# Minibinder variants against a CipC-like protein

The target is the CipC-like antibiotic response protein from Aspergillaceae.

Target sequence: MPFGWGDAENAHQQVQEGQHEGHLSHDLIAGAAAFTGMKAWEDHQRKEGKEVSHSTAKQVIAGLAAAGVTRLVETKGLNAIDEHKAKKQAEENAQRLYEEHYERGQNAPHFNPNEHKPHPSFERNRFDEHPHHEGRPQGGQVDRW

Starting binder sequence: SNLPIYIELAKVLIERIGDRSPRARRRAERLKRVLRRAEAAGDERAAYRALNELIQIVEELNQ

Predicted starting complex, target first:
């Protein structure tokens, strides 16, 4: 079954609520990271207010999802997870979420934050927006680059 | 703070720009230096502005 918004919402909640120390699968991490990557995109781009092509939006969202995997691996101590595989899956998941909601769901010709509404699942999961630590946890990947 | 997210995404965007355009590459290298300084200083607003320039470069390349 293809990854969709129901899967993303479920993965996000399990990572937030579950007994997850050292037992999270790469699929669950990739799903949760795709959800949070979409959220970060929505927060960033709607604050900016600029239109972009779908290609650009998906590339940015995929990058945010991949960064989200790194953050989860480090904060949850998930040293048994194949991080490369989880990042690739998170990128694919994030692109599917964007395609489902904007390209298919709204027939959008490009991302326009003034015309195209964010997915309603962000309203159902708003508790995750309240803590200031929505940003990066301590020990993120800030090394040489 | 969103600074770590901006830095992680900037790394991805710089990699995607690669060497596809010498002009885009030169712009990305300048922004990389800006982002390194913003990261060291904890300057979230500077990182945000540099990130948006990187997104615009990618948008131009995708046209």
């Amino acid at each position: 079954m293809p990854f969709g918004w129901g899967d993303a919402e479920n993965a996000h909640q399990q990572v937030q609520e579950g007994q997850h120390e050292g037992h999270l699968s790469h699929d669950l991490i990739a799903g949760a990271a795709a959800f949070t990557g979409m959220k970060a995109w929505e927060d960033h781009q709607r604050k900016e207010g600029k239109e972009v092509s779908h290609s650009t939006a998906k590339q940015v969202i995929a990058g945010l999802a991949a960064a989200g995997v790194t953050r989860l691996v480090e904060t949850k101590g998930l040293n048994a997870i194949d991080e490369h595989k989880a990042k690739k899956q998170a990128e694919e998941n994030a692109q599917r979420l964007y395609e489902e909601h904007y390209e298919r769901g709204q027939n959008a010709p490009h991302f326009n934050p003034n015309e195209h509404k964010p997915h309603p699942s962000f309203e159902r999961n708003r508790f995750d927006e309240h803590p200031h630590h929505e940003g990066r946890p301590q020990g993120g990947q800030v090394d040489r680059w | 703070s969103n600074l770590p997210i901006y830095i992680e995404l900037a790394k991805v965007l710089i990699e995607r720009i690669g060497d596809r355009s010498p002009r885009a590459r030169r712009r990305a290298e300048r922004l990389k230096r800006v982002l390194r300084r913003a990261e060291a200083a904890g300057d979230e607003r500077a990182a945000y502005r540099a990130l948006n320039e990187l997104i615009q470069i990618v948008e131009e390349l995708n046209q």

All structures and effects on binding described here are computed, and none is measured in an experiment.

## The helical face and the target's tail

Step 1 makes Asn62→Gln in helix 3 of the starting binder, the first template. Asn62 hydrogen-bonds to target Ser55, Thr56 and Gln59. The result is a predicted loss. Gln62 reaches only Ser55, probably because the extra methylene carries its amide past the other partners.

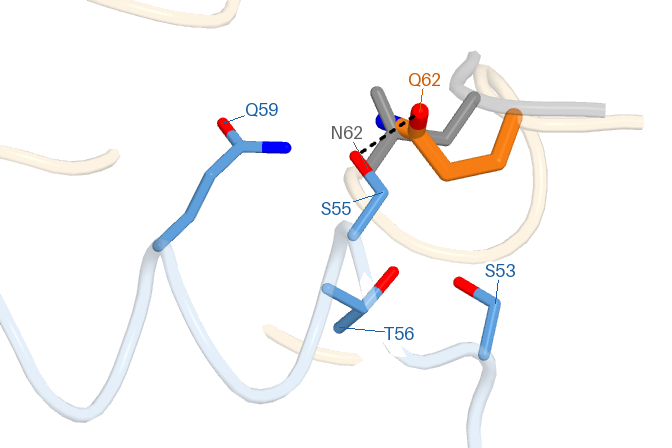
Asn62→Gln, with the old side chain in gray, the new one in orange, and target Ser55, Thr56 and Gln59 in blue. Only one of the repeated predictions is pictured each time, with dashes for its possible hydrogen bonds; only those that persist from model to model count as bonds in the text.

Step 2 makes Leu9→Met in helix 1, where leucine rests against target Val60, Gly63 and Leu64. The modelled interface improves greatly, and this variant becomes the template. Met9 spans target His44 and Leu64, and the binder shifts: its Tyr6 bonds to target Lys47, its Glu8 pairs with Arg71, and its Leu13 replaces its Ile55 against Val60. A longer, flexible hydrophobic chain may bridge the target's helices better.

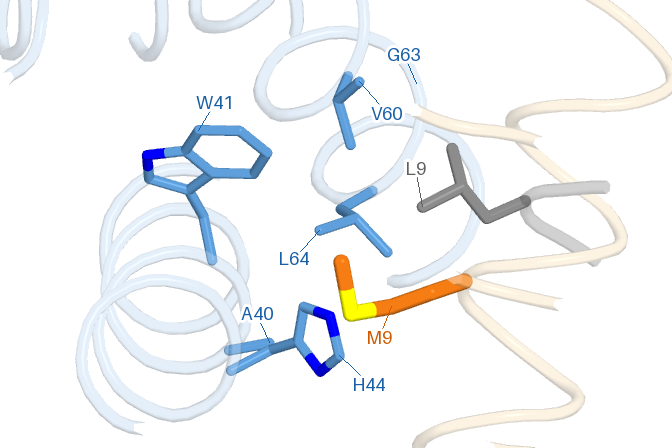
Leu9→Met among target His44, Val60, Gly63 and Leu64.

Step 3 combines Arg36→Lys + Glu44→Gln. Arg36, in helix 2, lies against the target's terminal Trp145 and hydrogen-bonds to its backbone, while Glu44, in helix 3, has no lasting partner. Predicted affinity is about the same, and the template stays. Lys36 loses the bond but keeps the packing, and Gln44 remains free. A long, positive side chain seems sufficient at position 36.

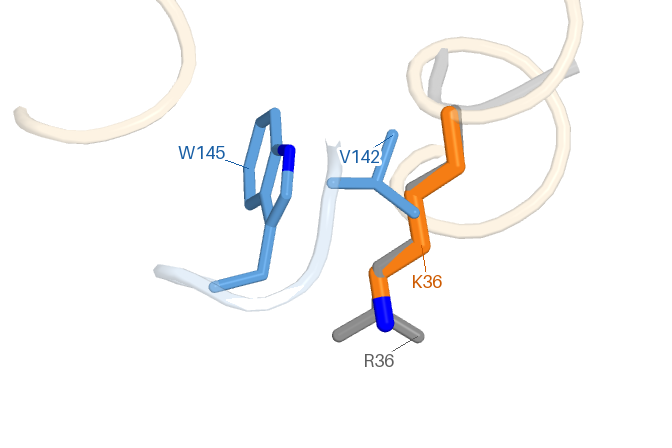
Arg36→Lys beside target Val142 and Trp145.

Step 4 tries Arg36→Glu + Ala40→Leu, replacing the same arginine and a helix 2 alanine that grazes target Val142. The pair is expected to reduce affinity. Neither new residue holds a contact, and the binder moves, losing links from its Ile7, Lys11 and Lys32 to target Trp145. An acid may be unwelcome near the target's terminal carboxylate, though the leucine could also contribute.

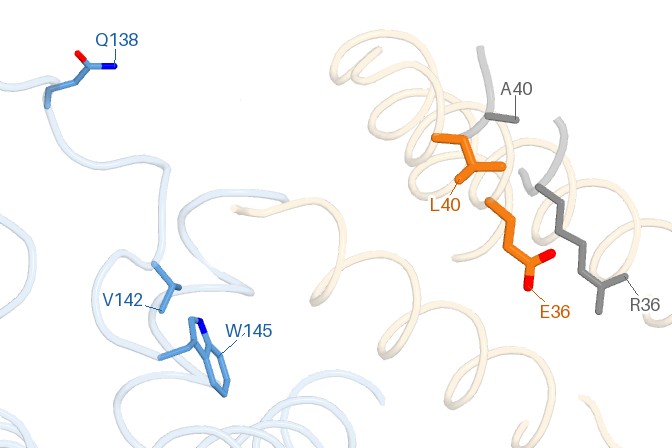
Arg36→Glu + Ala40→Leu near target Gln138, Val142 and Trp145.

In step 5, Asn52→His replaces a helix 3 residue that hydrogen-bonds to target His44 and Glu48. The modelled interface deteriorates sharply. His52 still touches Glu48 but bonds to neither partner, suggesting that the bulkier ring cannot reproduce the amide's geometry.

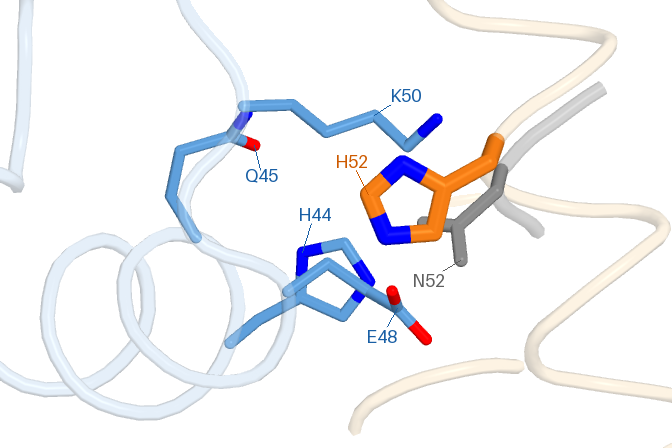
Asn52→His with target His44, Gln45, Glu48 and Lys50.

Step 6 pairs Leu35→Asn + Asn62→Ser. Leu35, in helix 2, touches target Trp145, and Asn62 now bonds to target Thr56 and Gln59. A large predicted loss follows. Ser62 keeps those bonds, whereas Asn35 lets go of Trp145, and binder Ile7, Lys11 and Lys32 also lose interactions with it. Removing hydrophobic support for the indole is the likelier cause, although the mutations are not separated.

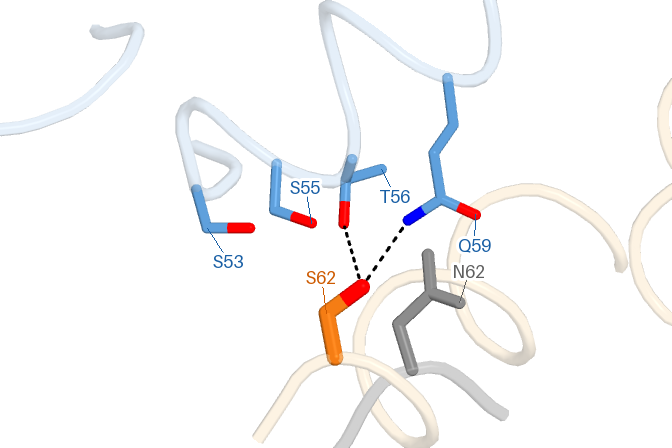
Asn62→Ser beside target Ser55, Thr56 and Gln59.

## The hydrophobic patch and the adjoining loop

Step 7 introduces Tyr6→Lys + Met9→Phe in helix 1. Tyr6 bonds to target Lys47, and Met9 touches target His44 and Leu64. This is a predicted gain, and both mutations enter the template. Phe9 contacts target Trp41 and Val60 as well as His44 and Leu64, while Lys6 sits near the like-charged Lys47. In the shifted pose, binder Glu44 pairs with Lys47, and binder Glu8 leaves target Arg71 for Trp145. Fuller packing by the ring plausibly outweighs the charge repulsion, but neither mutation is tested alone.

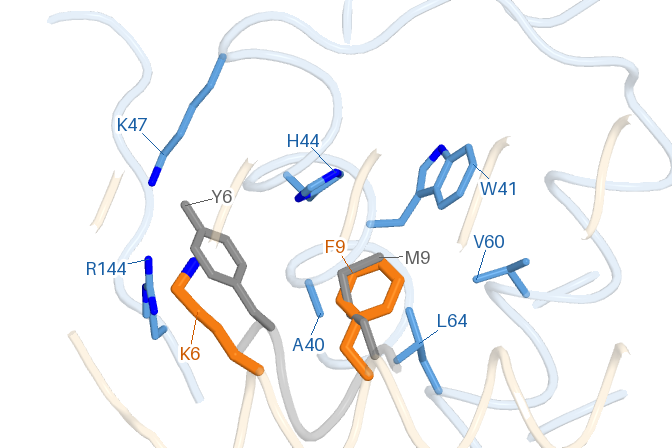
Tyr6→Lys + Met9→Phe among target Trp41, His44, Lys47, Val60 and Leu64.

Step 8 makes Tyr48→Phe + Glu59→Leu in helix 3. Tyr48 lies along target His44, Lys47 and Glu48 and bonds to the backbone of Glu48 and Gly49. Glu59 touches target Val52 and bonds to Ser53 and Thr56. Predicted affinity falls steeply. The variant has no reliable pose, so its contacts are unknown. Both mutations remove polar groups that may anchor helix 3 along the target's loop.

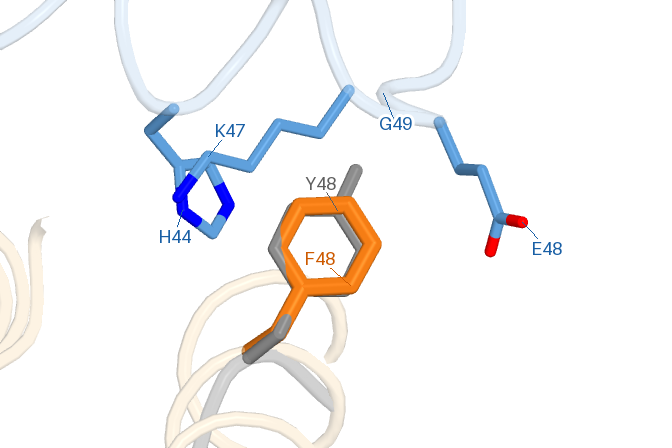
Tyr48→Phe, laid onto the template's pose, with target His44, Lys47, Glu48 and Gly49.

Step 9 tests Ile5→Leu + Glu59→Asn. Ile5, in helix 1, touches target Arg144 and Trp145, and Glu59 bonds to target Ser53 and Thr56. There is little predicted change, and neither mutation is kept. Leu5 touches target Ala40 and Trp145, and Asn59 preserves the glutamate's contacts, suggesting that position 59 does not need a charge.

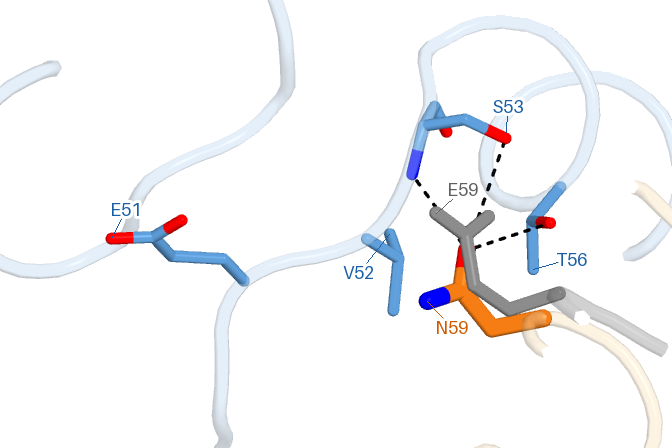
Glu59→Asn beside target Val52, Ser53 and Thr56.

Step 10 applies Phe9→Leu + Glu59→Lys, replacing the ring between target Trp41 and Leu64 and the acid bonded to target Ser53 and Thr56. Together they are expected to reduce affinity greatly. The binder cannot be placed with confidence, so contacts offer no explanation. Leucine may underfill the patch, and lysine cannot accept hydrogen bonds as glutamate does.

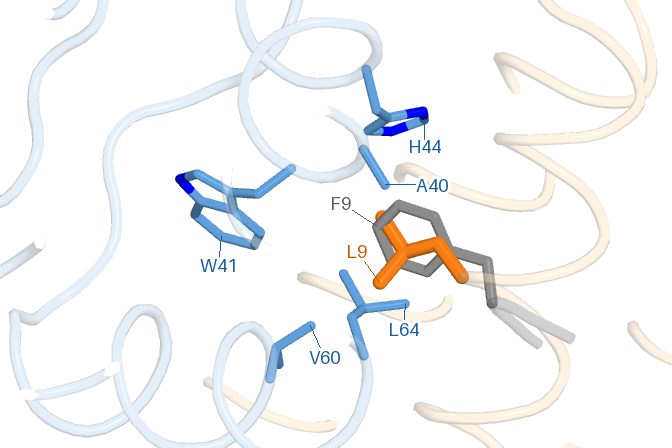
Phe9→Leu, laid onto the template's pose, with target Trp41, His44, Val60 and Leu64.

Step 11 makes Arg16→Tyr + Ile55→Val. Arg16, in helix 1, bonds to target Gln59, and Ile55, in helix 3, leans on target Trp41. The modelled interface deteriorates severely. Tyr16 retains the Gln59 contacts, but Val55 loses Trp41 and only skims the target, while binder Ile5 and Glu8 leave Trp145. The shorter valine may open a gap, though a cost from the tyrosine cannot be excluded.

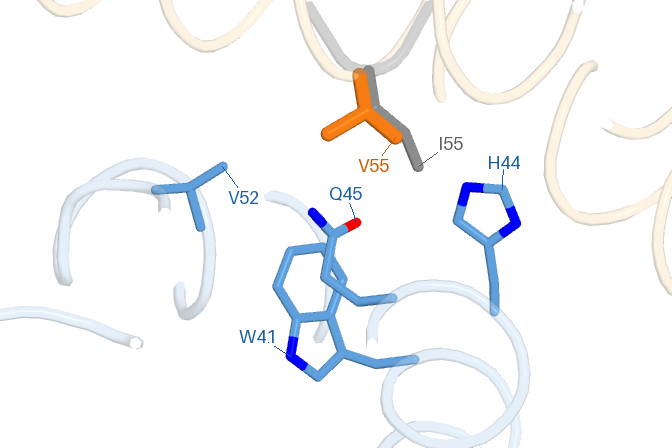
Ile55→Val near target Trp41, His44, Gln45 and Val52, with the old binder laid onto the new pose.

Step 12, Glu59→Asp, shortens the acid facing target Val52, Ser53 and Thr56. Predicted binding holds level, and the template is retained. Asp59 makes the same contacts, so the site appears to tolerate a shorter reach. Elsewhere, a salt bridge to target Arg71 forms as that to Lys47 breaks.

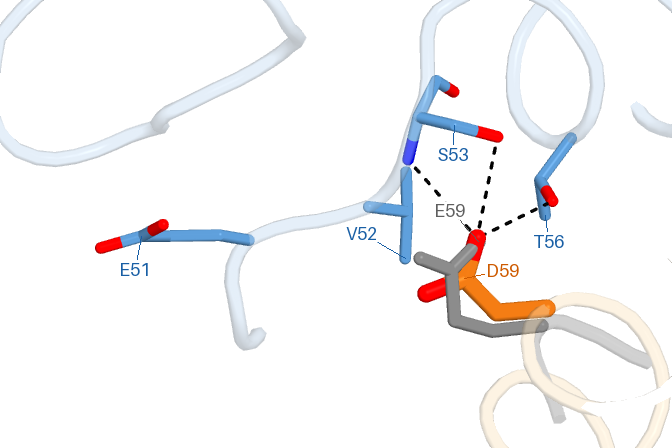
Glu59→Asp with target Glu51, Val52, Ser53 and Thr56.

Step 13 combines Tyr48→Thr + Glu59→Gln, replacing the ring that lies along target His44, Lys47 and Glu48 and the partner of target Ser53 and Thr56. The outcome is a predicted loss. Gln59 keeps the glutamate's contacts, but Thr48 hardly reaches the target and the binder shifts. The missing tyrosine ring and hydroxyl are the more plausible cause.

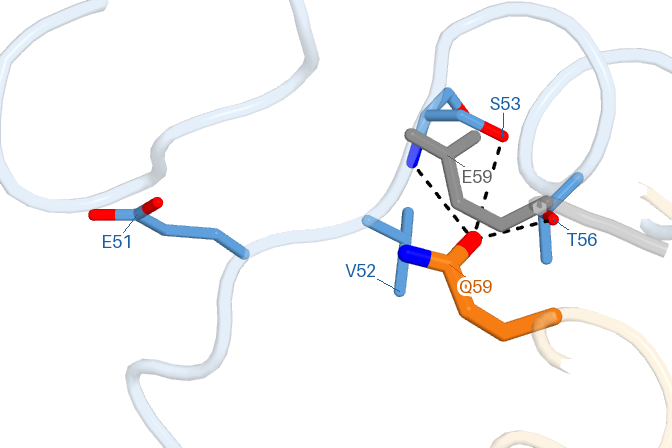
Glu59→Gln next to target Val52, Ser53 and Thr56.

Step 14 makes Glu59→Asn alone, at the same contact with target Val52, Ser53 and Thr56. The modelled interface is about as good as the template's, which stays. Asn59 again maintains the local hydrogen bonds. Comparison with step 9 suggests that Ile5→Leu has little effect there.

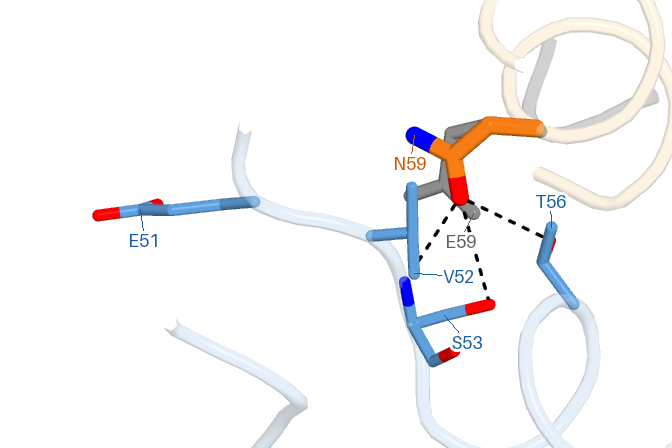
Glu59→Asn facing target Glu51, Val52, Ser53 and Thr56.

## The rim of the patch and the outer contacts

Step 15 enlarges helix 1 side chains with Val12→Phe + Leu13→Trp. Val12 touches target Gly63 and Leu64, and Leu13 touches target Val60. Expected affinity scarcely changes, and the pair is set aside. Phe12 reaches target Gly63, Ala66 and Glu91, and Trp13 meets Gln59, but the shifted binder draws its Phe9 away from target Trp41 and His44. New packing at the rim seems to offset what is lost at the center.

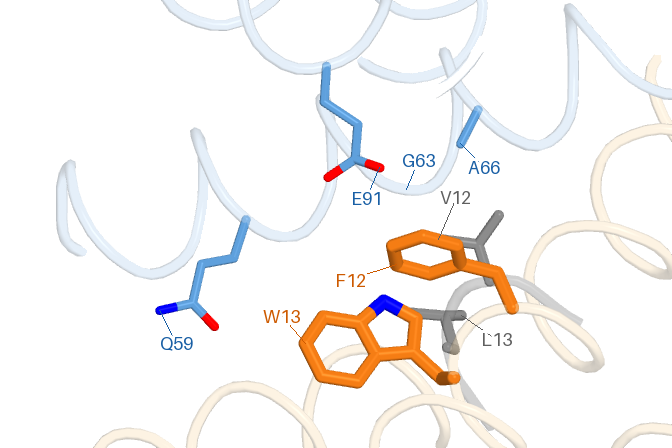
Val12→Phe + Leu13→Trp near target Gln59, Gly63, Ala66 and Glu91, with the old binder laid onto the new pose.

Step 16 tries Ile5→Leu + Asn52→Glu. Ile5 rests on target Arg144 and Trp145, while Asn52 in this template only brushes the region around target His44 and Glu48. The prediction is neutral, so the template stands. Glu52 bonds to target His44 and the Lys50 backbone, but Leu5 merely grazes Arg71 and binder Phe9 loses Trp41. These changes may cancel.

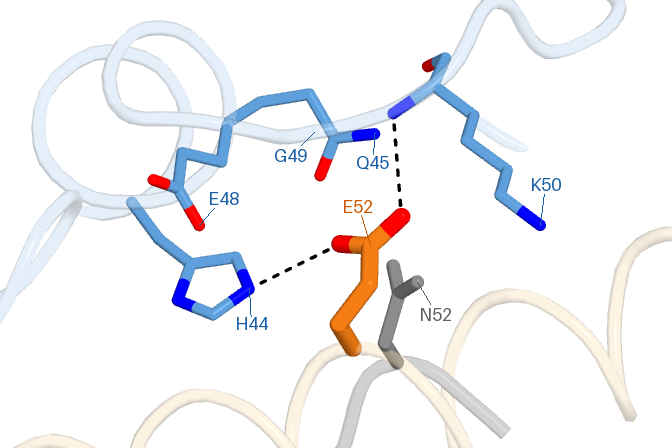
Asn52→Glu among target His44, Glu48, Gly49 and Lys50.

Step 17 makes Ile5→Leu + Leu51→Val, replacing the same isoleucine at the target's tail and a helix 3 leucine against target His44. The pair is expected to enhance affinity and joins the template. Leu5 only skims target Arg71, and Val51 stays on His44. The binder resettles, with its Lys6 bonding to His44 and its Glu8 touching target Ala67. Since earlier Leu5 variants are neutral, the smaller valine may be what permits this fit, though it is never tested alone.

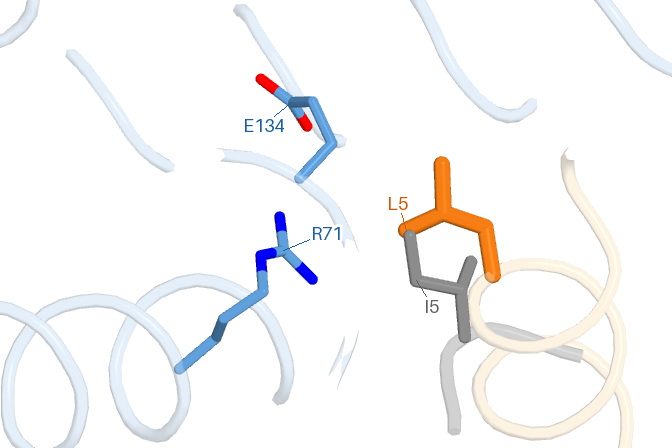
Ile5→Leu near target Arg71 and Glu134, with the old binder laid onto the new pose.

Step 18 pairs Lys6→Asn + Asn62→Leu. Lys6 touches and bonds to target His44, and Asn62 bonds to target Thr56 and Gln59. The modelled interface deteriorates. Asn6 scarcely reaches His44, and Leu62 lies against target Ser55, Thr56 and Gln59 without bonding. Lost hydrogen bonding at either site could account for the result.

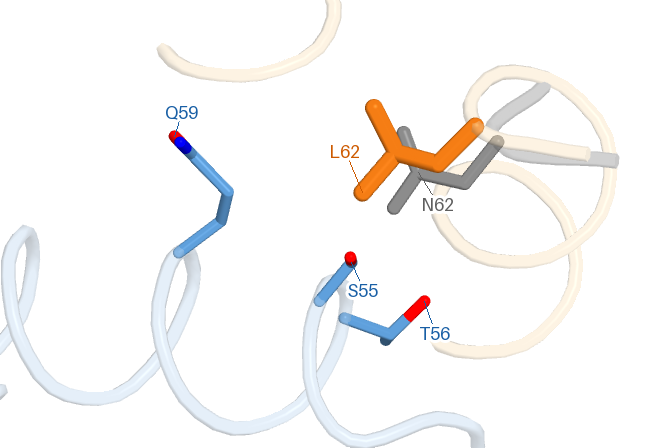
Asn62→Leu against target Ser55, Thr56 and Gln59.

Step 19 makes Ile7→Tyr in helix 1, where isoleucine touches target Trp145. It brings a predicted loss. Tyr7 finds no stable partner, and as the binder moves, its Lys6 loses packing with target His44 and its Glu8 leaves Ala67 and Arg71. The larger ring probably fits poorly beside the target's tail.

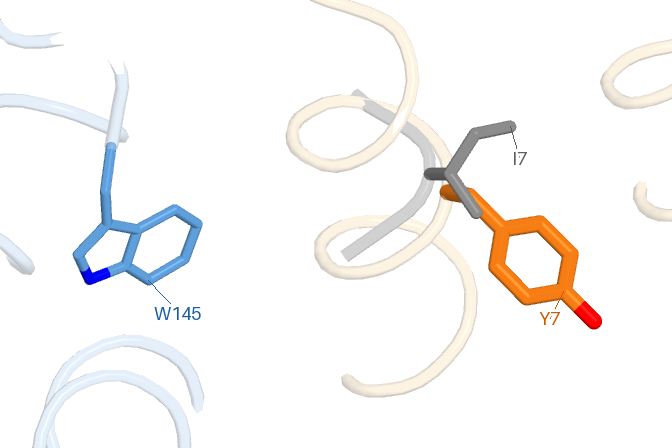
Ile7→Tyr beside target Trp145.

## The interface as a whole

The best design is the template from step 17, a large predicted gain over the start. It carries Ile5→Leu + Tyr6→Lys + Leu9→Phe + Leu51→Val.

Final binder sequence: SNLPLKIEFAKVLIERIGDRSPRARRRAERLKRVLRRAEAAGDERAAYRAVNELIQIVEELNQ

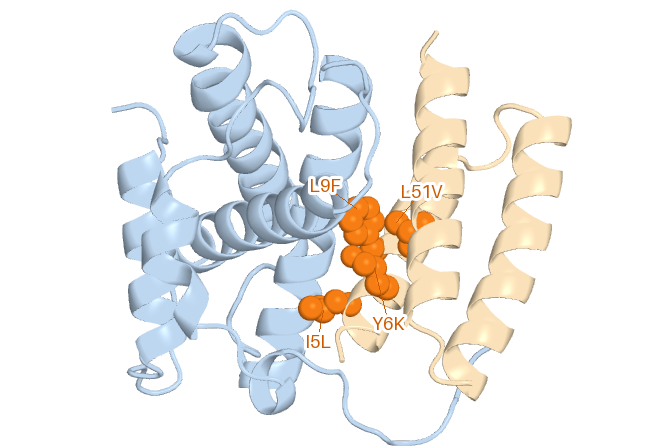
The final complex, with the target in pale blue, the binder in pale orange, and side chains that differ from the start as orange spheres.

The predictions favor a large hydrophobic residue at binder position 9, facing target Trp41, His44, Val60 and Leu64. Methionine outranks leucine, and the best design has phenylalanine, surrounded by binder Val12, Leu13, Val51 and Ile55. Extra bulk at positions 12 and 13 brings no net benefit.

Around this core, they favor polar partners: binder Lys6 and Asn52 for target His44, Glu8 for target Arg71, Tyr48 for the target's loop backbone, and Asn62 for target Thr56 and Gln59. Position 59 appears to need a hydrogen-bonding acid or amide, with glutamate, aspartate and asparagine about equal. Target Trp145 is best served by aliphatic binder residues at 7 and 35 and a long, positive one at 36.

The predictions disfavor histidine at binder position 52, glutamine at 62 and tyrosine at 7. With less certainty, because the mutations come in pairs, they also argue against asparagine at 6 or 35, an acid at 36, replacing Tyr48, shortening Ile55, leucine or lysine at 59, and leucine at 62.